# Substitutions in a minibinder against a helix-turn-helix regulator

The target is a helix-turn-helix transcriptional regulator from Bacillales.

Target sequence: MNLSDRNENGPLTEAFYYILLSLYPGPAHGYGIMQVIEQMSSGRVHVGAGTLYTALNSLLGKKWIENAPTPESTDARRKMYAITEAGRLAAEAEMNRLEELLRNGRKMTASREGL

Starting binder sequence: SNEERRIREMKEKIRDTRSEIQIARRRRDKDLAKFLIGIIKWLLEDTDDKENRKSLKELLKEAEELEKSL

In silico complex, binder last:
């Protein structure tokens, strides 16, 4: 197998995955993204402002998210982000990968019921 | 209480954001400073605690001065 045959998305970092998921309900600003991630993970995943900044720039570069205007046009310092179709595909590919990993793990560790 | 917990959680967010301002200063990263200004403005809308608001206003001035200097 060569690199051209690999899934271009590969495994996502936990931060990338959660940021993409946080944008499924609609556009959000950076602070809102942080709040949703904390809520989804019950506080286990904390994405600080610096980590978020770096992840958002990476996702923008991949075109998995995009800058979105607010309805009322706000201060540029309050930028809104939206998930793109490419970002939705990337998040869904990661979800499918995790489901396969979980399915295989459960198959290999299944209890000895019915013996 | 729930209000005391919210106040403590906001203090943690303020501390983390202050640390990120020093990173932006060390790296001379104007765009990170701009991003942090946005975060601080949102944090100000999310707390009524007088001490936390004072800290956030001081932090905002520091971040704005940094961004302007870069």

All structures and effects on binding here are computed, based on a prediction model's assessment of the interface rather than on measurement.

## Round 1: D31I

D31I, in the binder's second helix, leaves predicted affinity about the same. The aspartate only grazes target Y53, whereas isoleucine rests against it. The added contact brings no clear benefit, so the starting design remains the parent sequence.

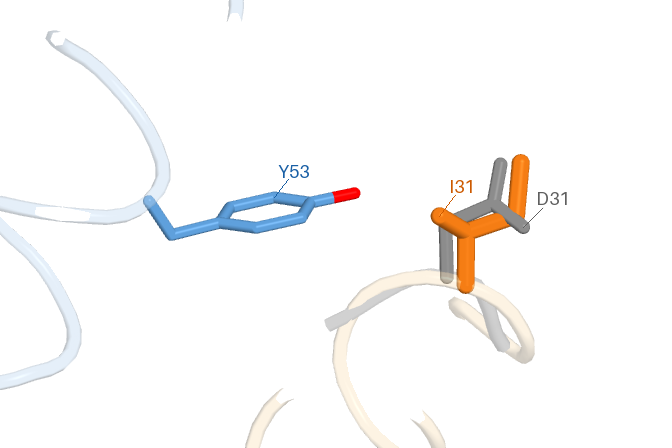
D31I beside target Y53, with the old side chain in gray, the new one in orange and the target in blue. Throughout, dashed lines are the polar contacts of just the one model drawn; only those that persist from model to model count as bonds in the text.

## Round 2: D31T/D46G

The helix 2 pair D31T/D46G ranks far worse. Threonine gains packing with target Y53, but glycine gives up the hydrogen bond and packing that binder D46 makes with target Y31. Glycine may also destabilize the helix, although neither substitution is tested alone.

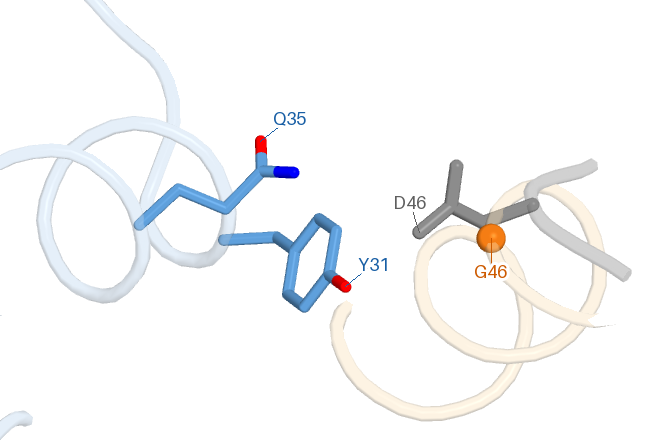
D46G with target Y31 and Q35.

## Round 3: L36V/D46A

With L36V/D46A, both in helix 2, the ranking hardly moves and the parent sequence stays. Valine loses the leucine's faint contact with target A49, and alanine only brushes target Y31. The hydrogen bond from binder D46 thus seems dispensable here. Alanine favors helices much more than glycine does, which may explain the contrast with round 2.

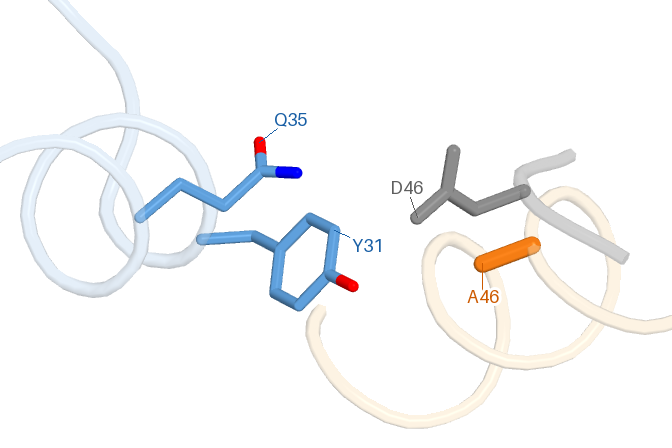
D46A with target Y31 and Q35.

## Round 4: D16E/F35L

Predicted affinity decreases sharply with D16E/F35L. In the parent sequence, D16 on helix 1 hydrogen-bonds to target H46, while F35 on helix 2 nestles among target A49, L52, Y53 and L56. The variant cannot be placed reliably on the target. Loss of the aromatic ring is a plausible cause, but the two effects cannot be separated.

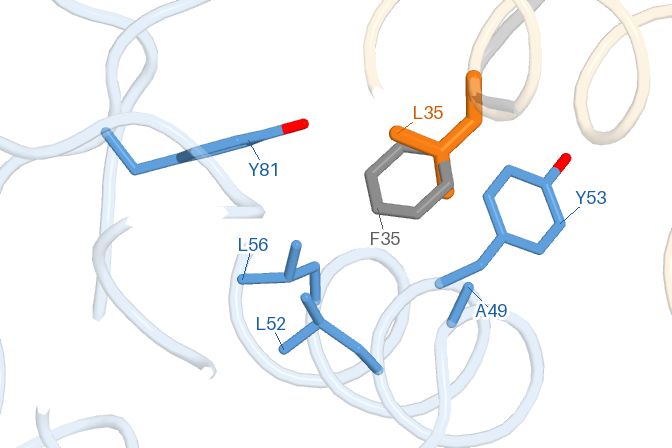
F35L laid onto the parent's pose, with target A49, L52, Y53, L56 and Y81.

## Round 5: W42F

W42F, in helix 2, is predicted to impair binding severely. The tryptophan hydrogen-bonds to target H29 and lies against H29, Y31 and R78. Phenylalanine is smaller and has no side-chain hydrogen-bond donor, but without a dependable model of this complex, the cause remains open.

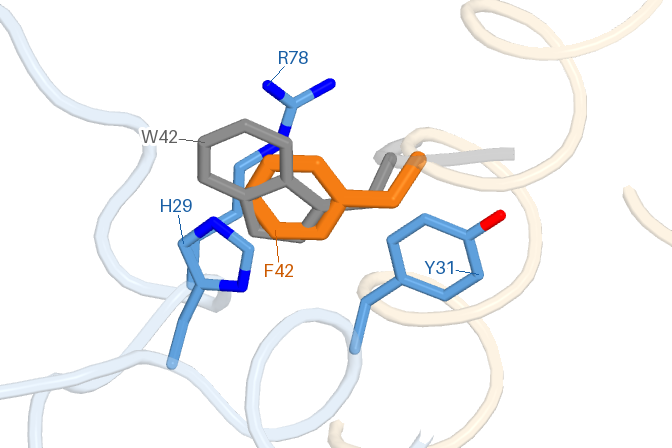
W42F among target H29, Y31 and R78.

## Round 6: D31R/G38E

D31R/G38E, in helix 2, ranks better and becomes the parent sequence. Arginine lies against target Y53, which the aspartate hardly reached, and binder loop residue D29 gains a hydrogen bond to the same tyrosine. Binder G38 grazed target R77, while the new glutamate has no lasting contact. Either fuller contact with Y53 or a steadier helix without glycine could account for the gain.

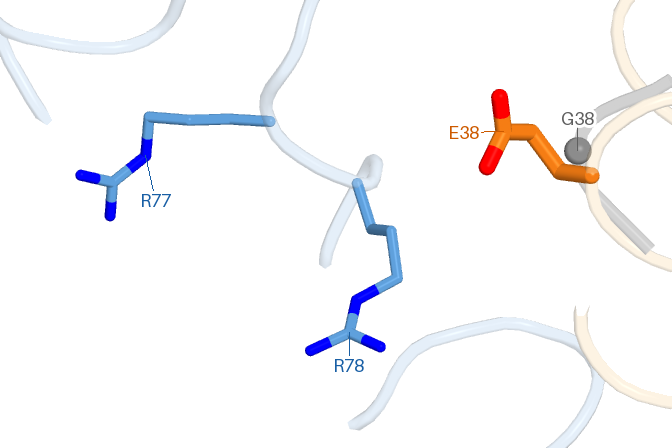
G38E near target R77 and R78.

## Round 7: F35V

F35V causes a large decrease in predicted affinity. The parent's ring contacts target A49, L52, Y53 and L56, and with valine no trustworthy binding arrangement emerges. A short, branched side chain probably cannot span this hydrophobic patch, an interpretation that also fits the leucine in round 4.

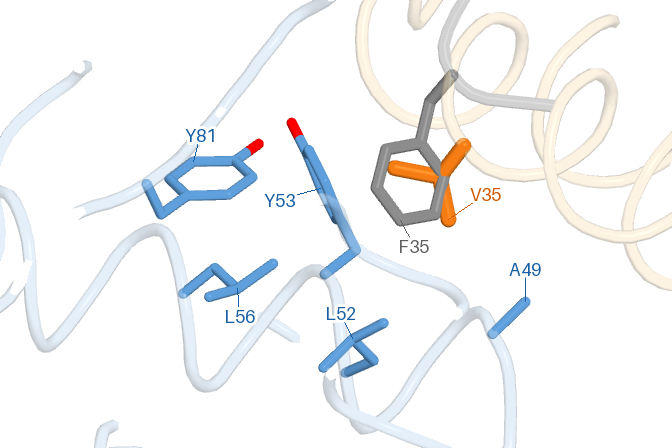
F35V with target A49, L52, Y53, L56 and Y81.

## Round 8: W42N

W42N ranks worse than the parent sequence. Of the tryptophan's contacts with target H29, Y31 and R78, asparagine keeps only Y31. Binder D46 gains a hydrogen bond to target Q35, but binder D29 and the L32 backbone lose theirs to target Y53. Part of the cost may therefore arise away from the substitution.

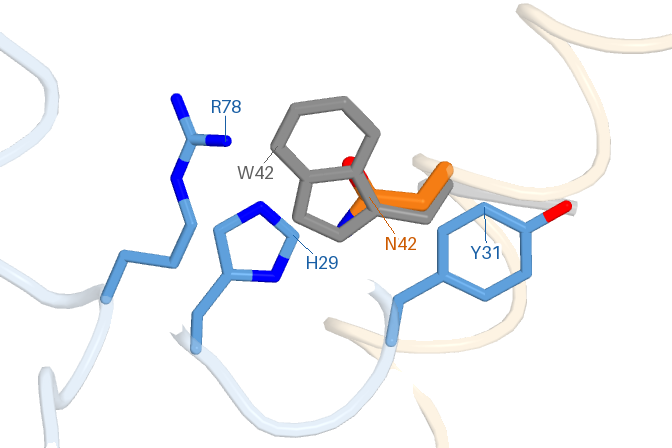
W42N among target H29, Y31 and R78.

## Round 9: D46Q

D46Q is predicted to impair binding greatly. The aspartate sits against target Y31 and hydrogen-bonds to it, while the variant's placement is uncertain. Since alanine is tolerated in round 3, loss of charge alone is an unlikely explanation. The longer glutamine may fit poorly.

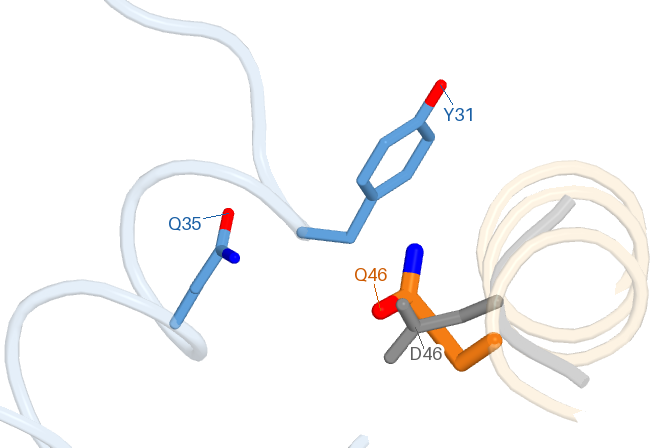
D46Q with target Y31 and Q35.

## Round 10: K41E

Predicted affinity increases with K41E, in helix 2, and the substitution is carried forward. The lysine formed a salt bridge with target D75 in the starting design, but by now it has no persistent partner, and neither does glutamate. Binder D29 loses its hydrogen bond to target Y53, and binder I39 its packing with target A49. These contacts do not explain the gain.

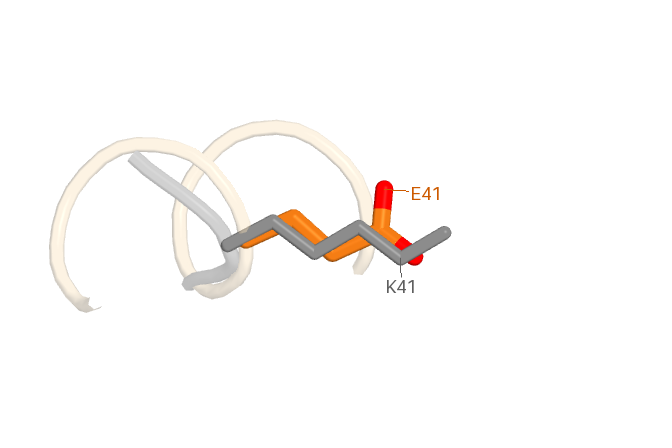
K41E, with no target residue near enough to be drawn.

## Round 11: D16K

The helix 1 charge reversal D16K ranks worse. Both side chains make only marginal contact with target H46. Binder E20 gains a hydrogen bond to the backbone of target G50, while the binder's L32 backbone loses its bond to target Y53. The binder may shift a little, but no local cause is evident.

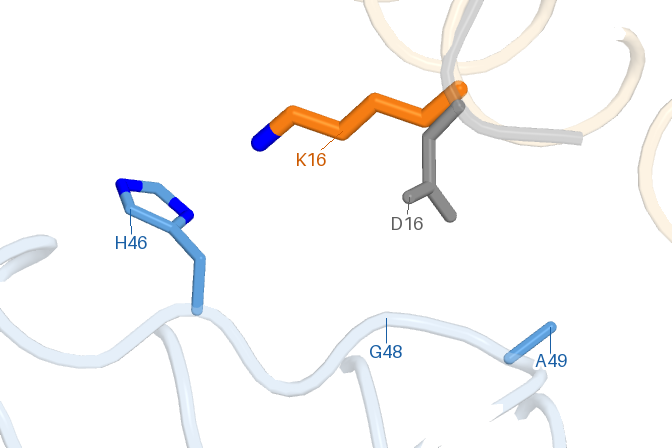
D16K near target H46, G48 and A49.

## Round 12: L32F

L32F, early in helix 2, has little effect on predicted binding and is not kept. Leucine contacts target Y53 through packing and a backbone hydrogen bond. Phenylalanine loses that bond but extends the packing to target A49 and G50, while binder E20 trades packing against G50 for a hydrogen bond to its backbone. Gains and losses may cancel.

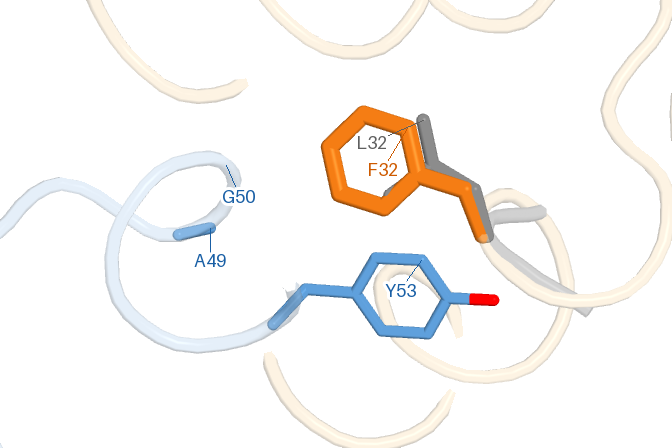
L32F with target A49, G50 and Y53.

## Round 13: D16Y/I39L

D16Y/I39L, spanning helices 1 and 2, ranks far worse. Tyrosine replaces a faint contact with target H46 with a hydrogen bond to the target's A49 backbone. Leucine keeps the isoleucine's contact with target Y31 and adds G30. Among other rearrangements, binder K13 loses a salt bridge to target E38, and binder L32 its backbone hydrogen bond to target Y53. These losses may outweigh the new contacts, though neither substitution can be singled out.

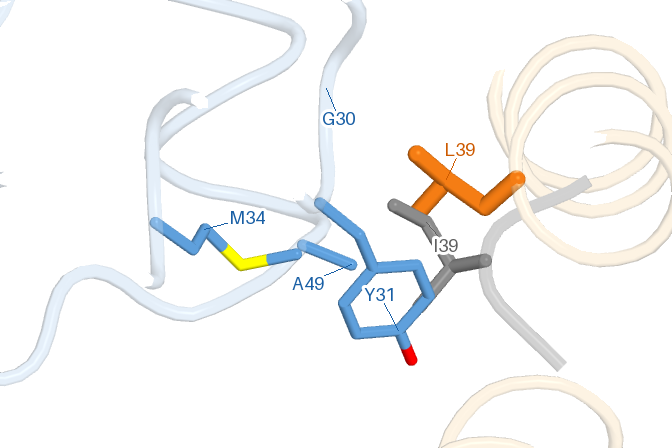
I39L among target G30, Y31, M34 and A49.

## Round 14: W42D

Predicted affinity is essentially unchanged by W42D, so the parent sequence stays. In this parent, tryptophan lies against target H29 and Y31. Aspartate retains the Y31 contact, hydrogen-bonds to H29 and forms a salt bridge with target R78. Binder E41 also pairs with target R77, though it approaches the negative D75. Polar interactions plausibly compensate for the missing ring.

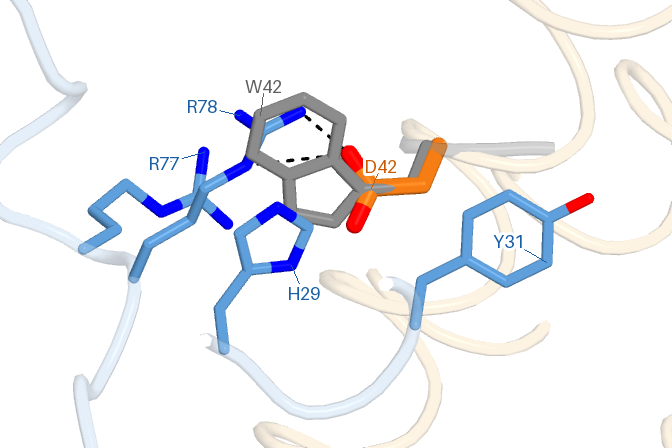
W42D with target H29, Y31, R77 and R78.

## Round 15: L32P

L32P decreases predicted affinity. Proline still rests on target Y53, but the backbone hydrogen bond to that tyrosine passes from binder position 32 to R31. Proline lacks a backbone NH and restricts local geometry, which may cost more than binder I39 gains by reaching target G30 and A49. The lost bond alone seems insufficient, since L32F loses it too.

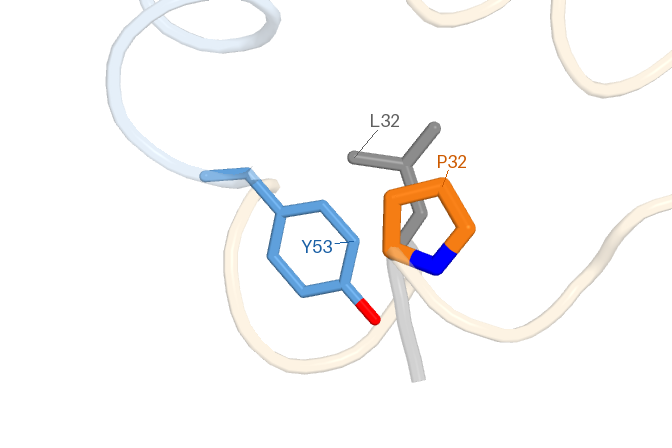
L32P beside target Y53.

## Round 16: W42G

W42G is predicted to improve binding and joins the parent sequence. Tryptophan's packing with target H29 and Y31 gives way to glancing contacts with Y31 and R78. Other binder residues gain: F35 reaches target G30, I39 meets target A49, and D46 hydrogen-bonds to target Q35.

Removing the side chain may let helix 2 settle more closely. Size alone does not explain the results for phenylalanine, asparagine and aspartate, however, and those were tested in differing parent sequences.

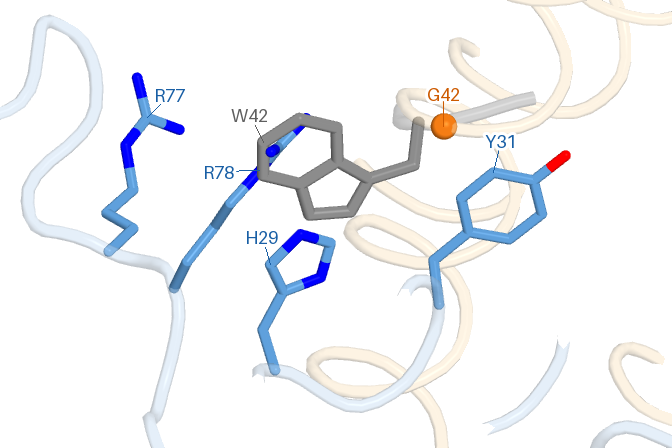
W42G with target H29, Y31, R77 and R78.

## Round 17: L36K

With L36K, predicted affinity decreases steeply. This helix 2 leucine only skims target A49, yet the lysine variant has no reliable modelled arrangement. Given that valine is tolerated in round 3, the position may need a nonpolar side chain, perhaps to support the binder's own fold.

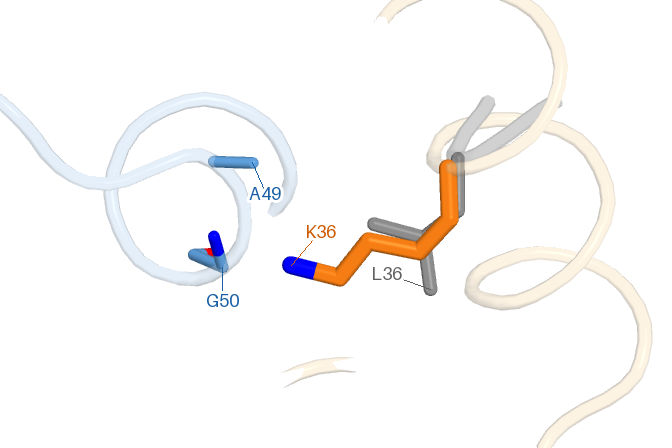
L36K near target A49 and G50.

## Round 18: E38I

E38I ranks far worse. Binder E38, which had no steady partner when introduced, now hydrogen-bonds to target H29 and lies against H29 and R78. Isoleucine preserves only the R78 contact. Its side chain cannot form hydrogen bonds, so losing the link to H29 is a likely cause.

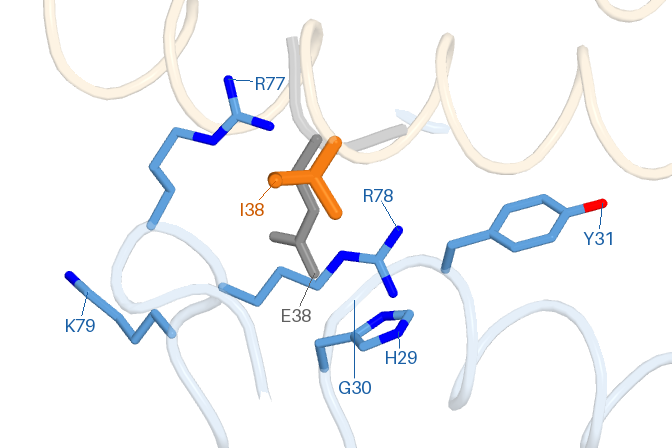
E38I with target H29, G30, Y31, R77, R78 and K79.

## The resulting design

The best design overall comes from round 16 and carries D31R/G38E/K41E/W42G. It ranks far better than the start, and its interface is predicted with confidence.

Final binder sequence: SNEERRIREMKEKIRDTRSEIQIARRRRDKRLAKFLIEIIEGLLEDTDDKENRKSLKELLKEAEELEKSL

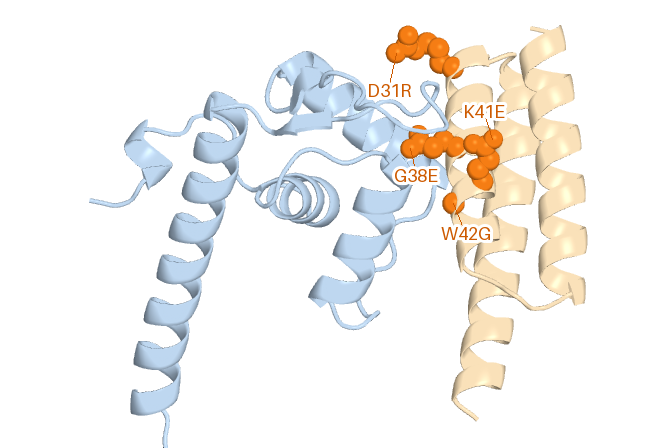
The final complex, with the target in pale blue, the binder in pale orange and side chains that differ from the start as orange spheres.

## What this target wants from a binder

The predictions favor an interface carried by binder helix 2. They prefer aromatic F35 against target G30, A49, L52, Y53 and L56, with binder D29, R31 and L32 gathered around Y53. Target Y31 takes nonpolar packing from binder I39 and L43 and a hydrogen bond from D46, where alanine also appears acceptable. From helix 1, K13 pairs with target E38 and E20 contacts target G50.

Near target H29 and R78, the favored binder surface is acidic: E38 hydrogen-bonds to the histidine and E45 forms a salt bridge with the arginine. Glutamate is preferred to lysine at binder position 41, and in that setting glycine outranks tryptophan at 42.

In the binder, the predictions argue against shrinking F35 and against lysine at 16 or 36, proline at 32, isoleucine at 38, phenylalanine or asparagine at 42, and glutamine at 46. Glycine at 46, glutamate or tyrosine at 16, threonine at 31 and leucine at 39 appear only in poorly ranked pairs, so their individual effects remain uncertain.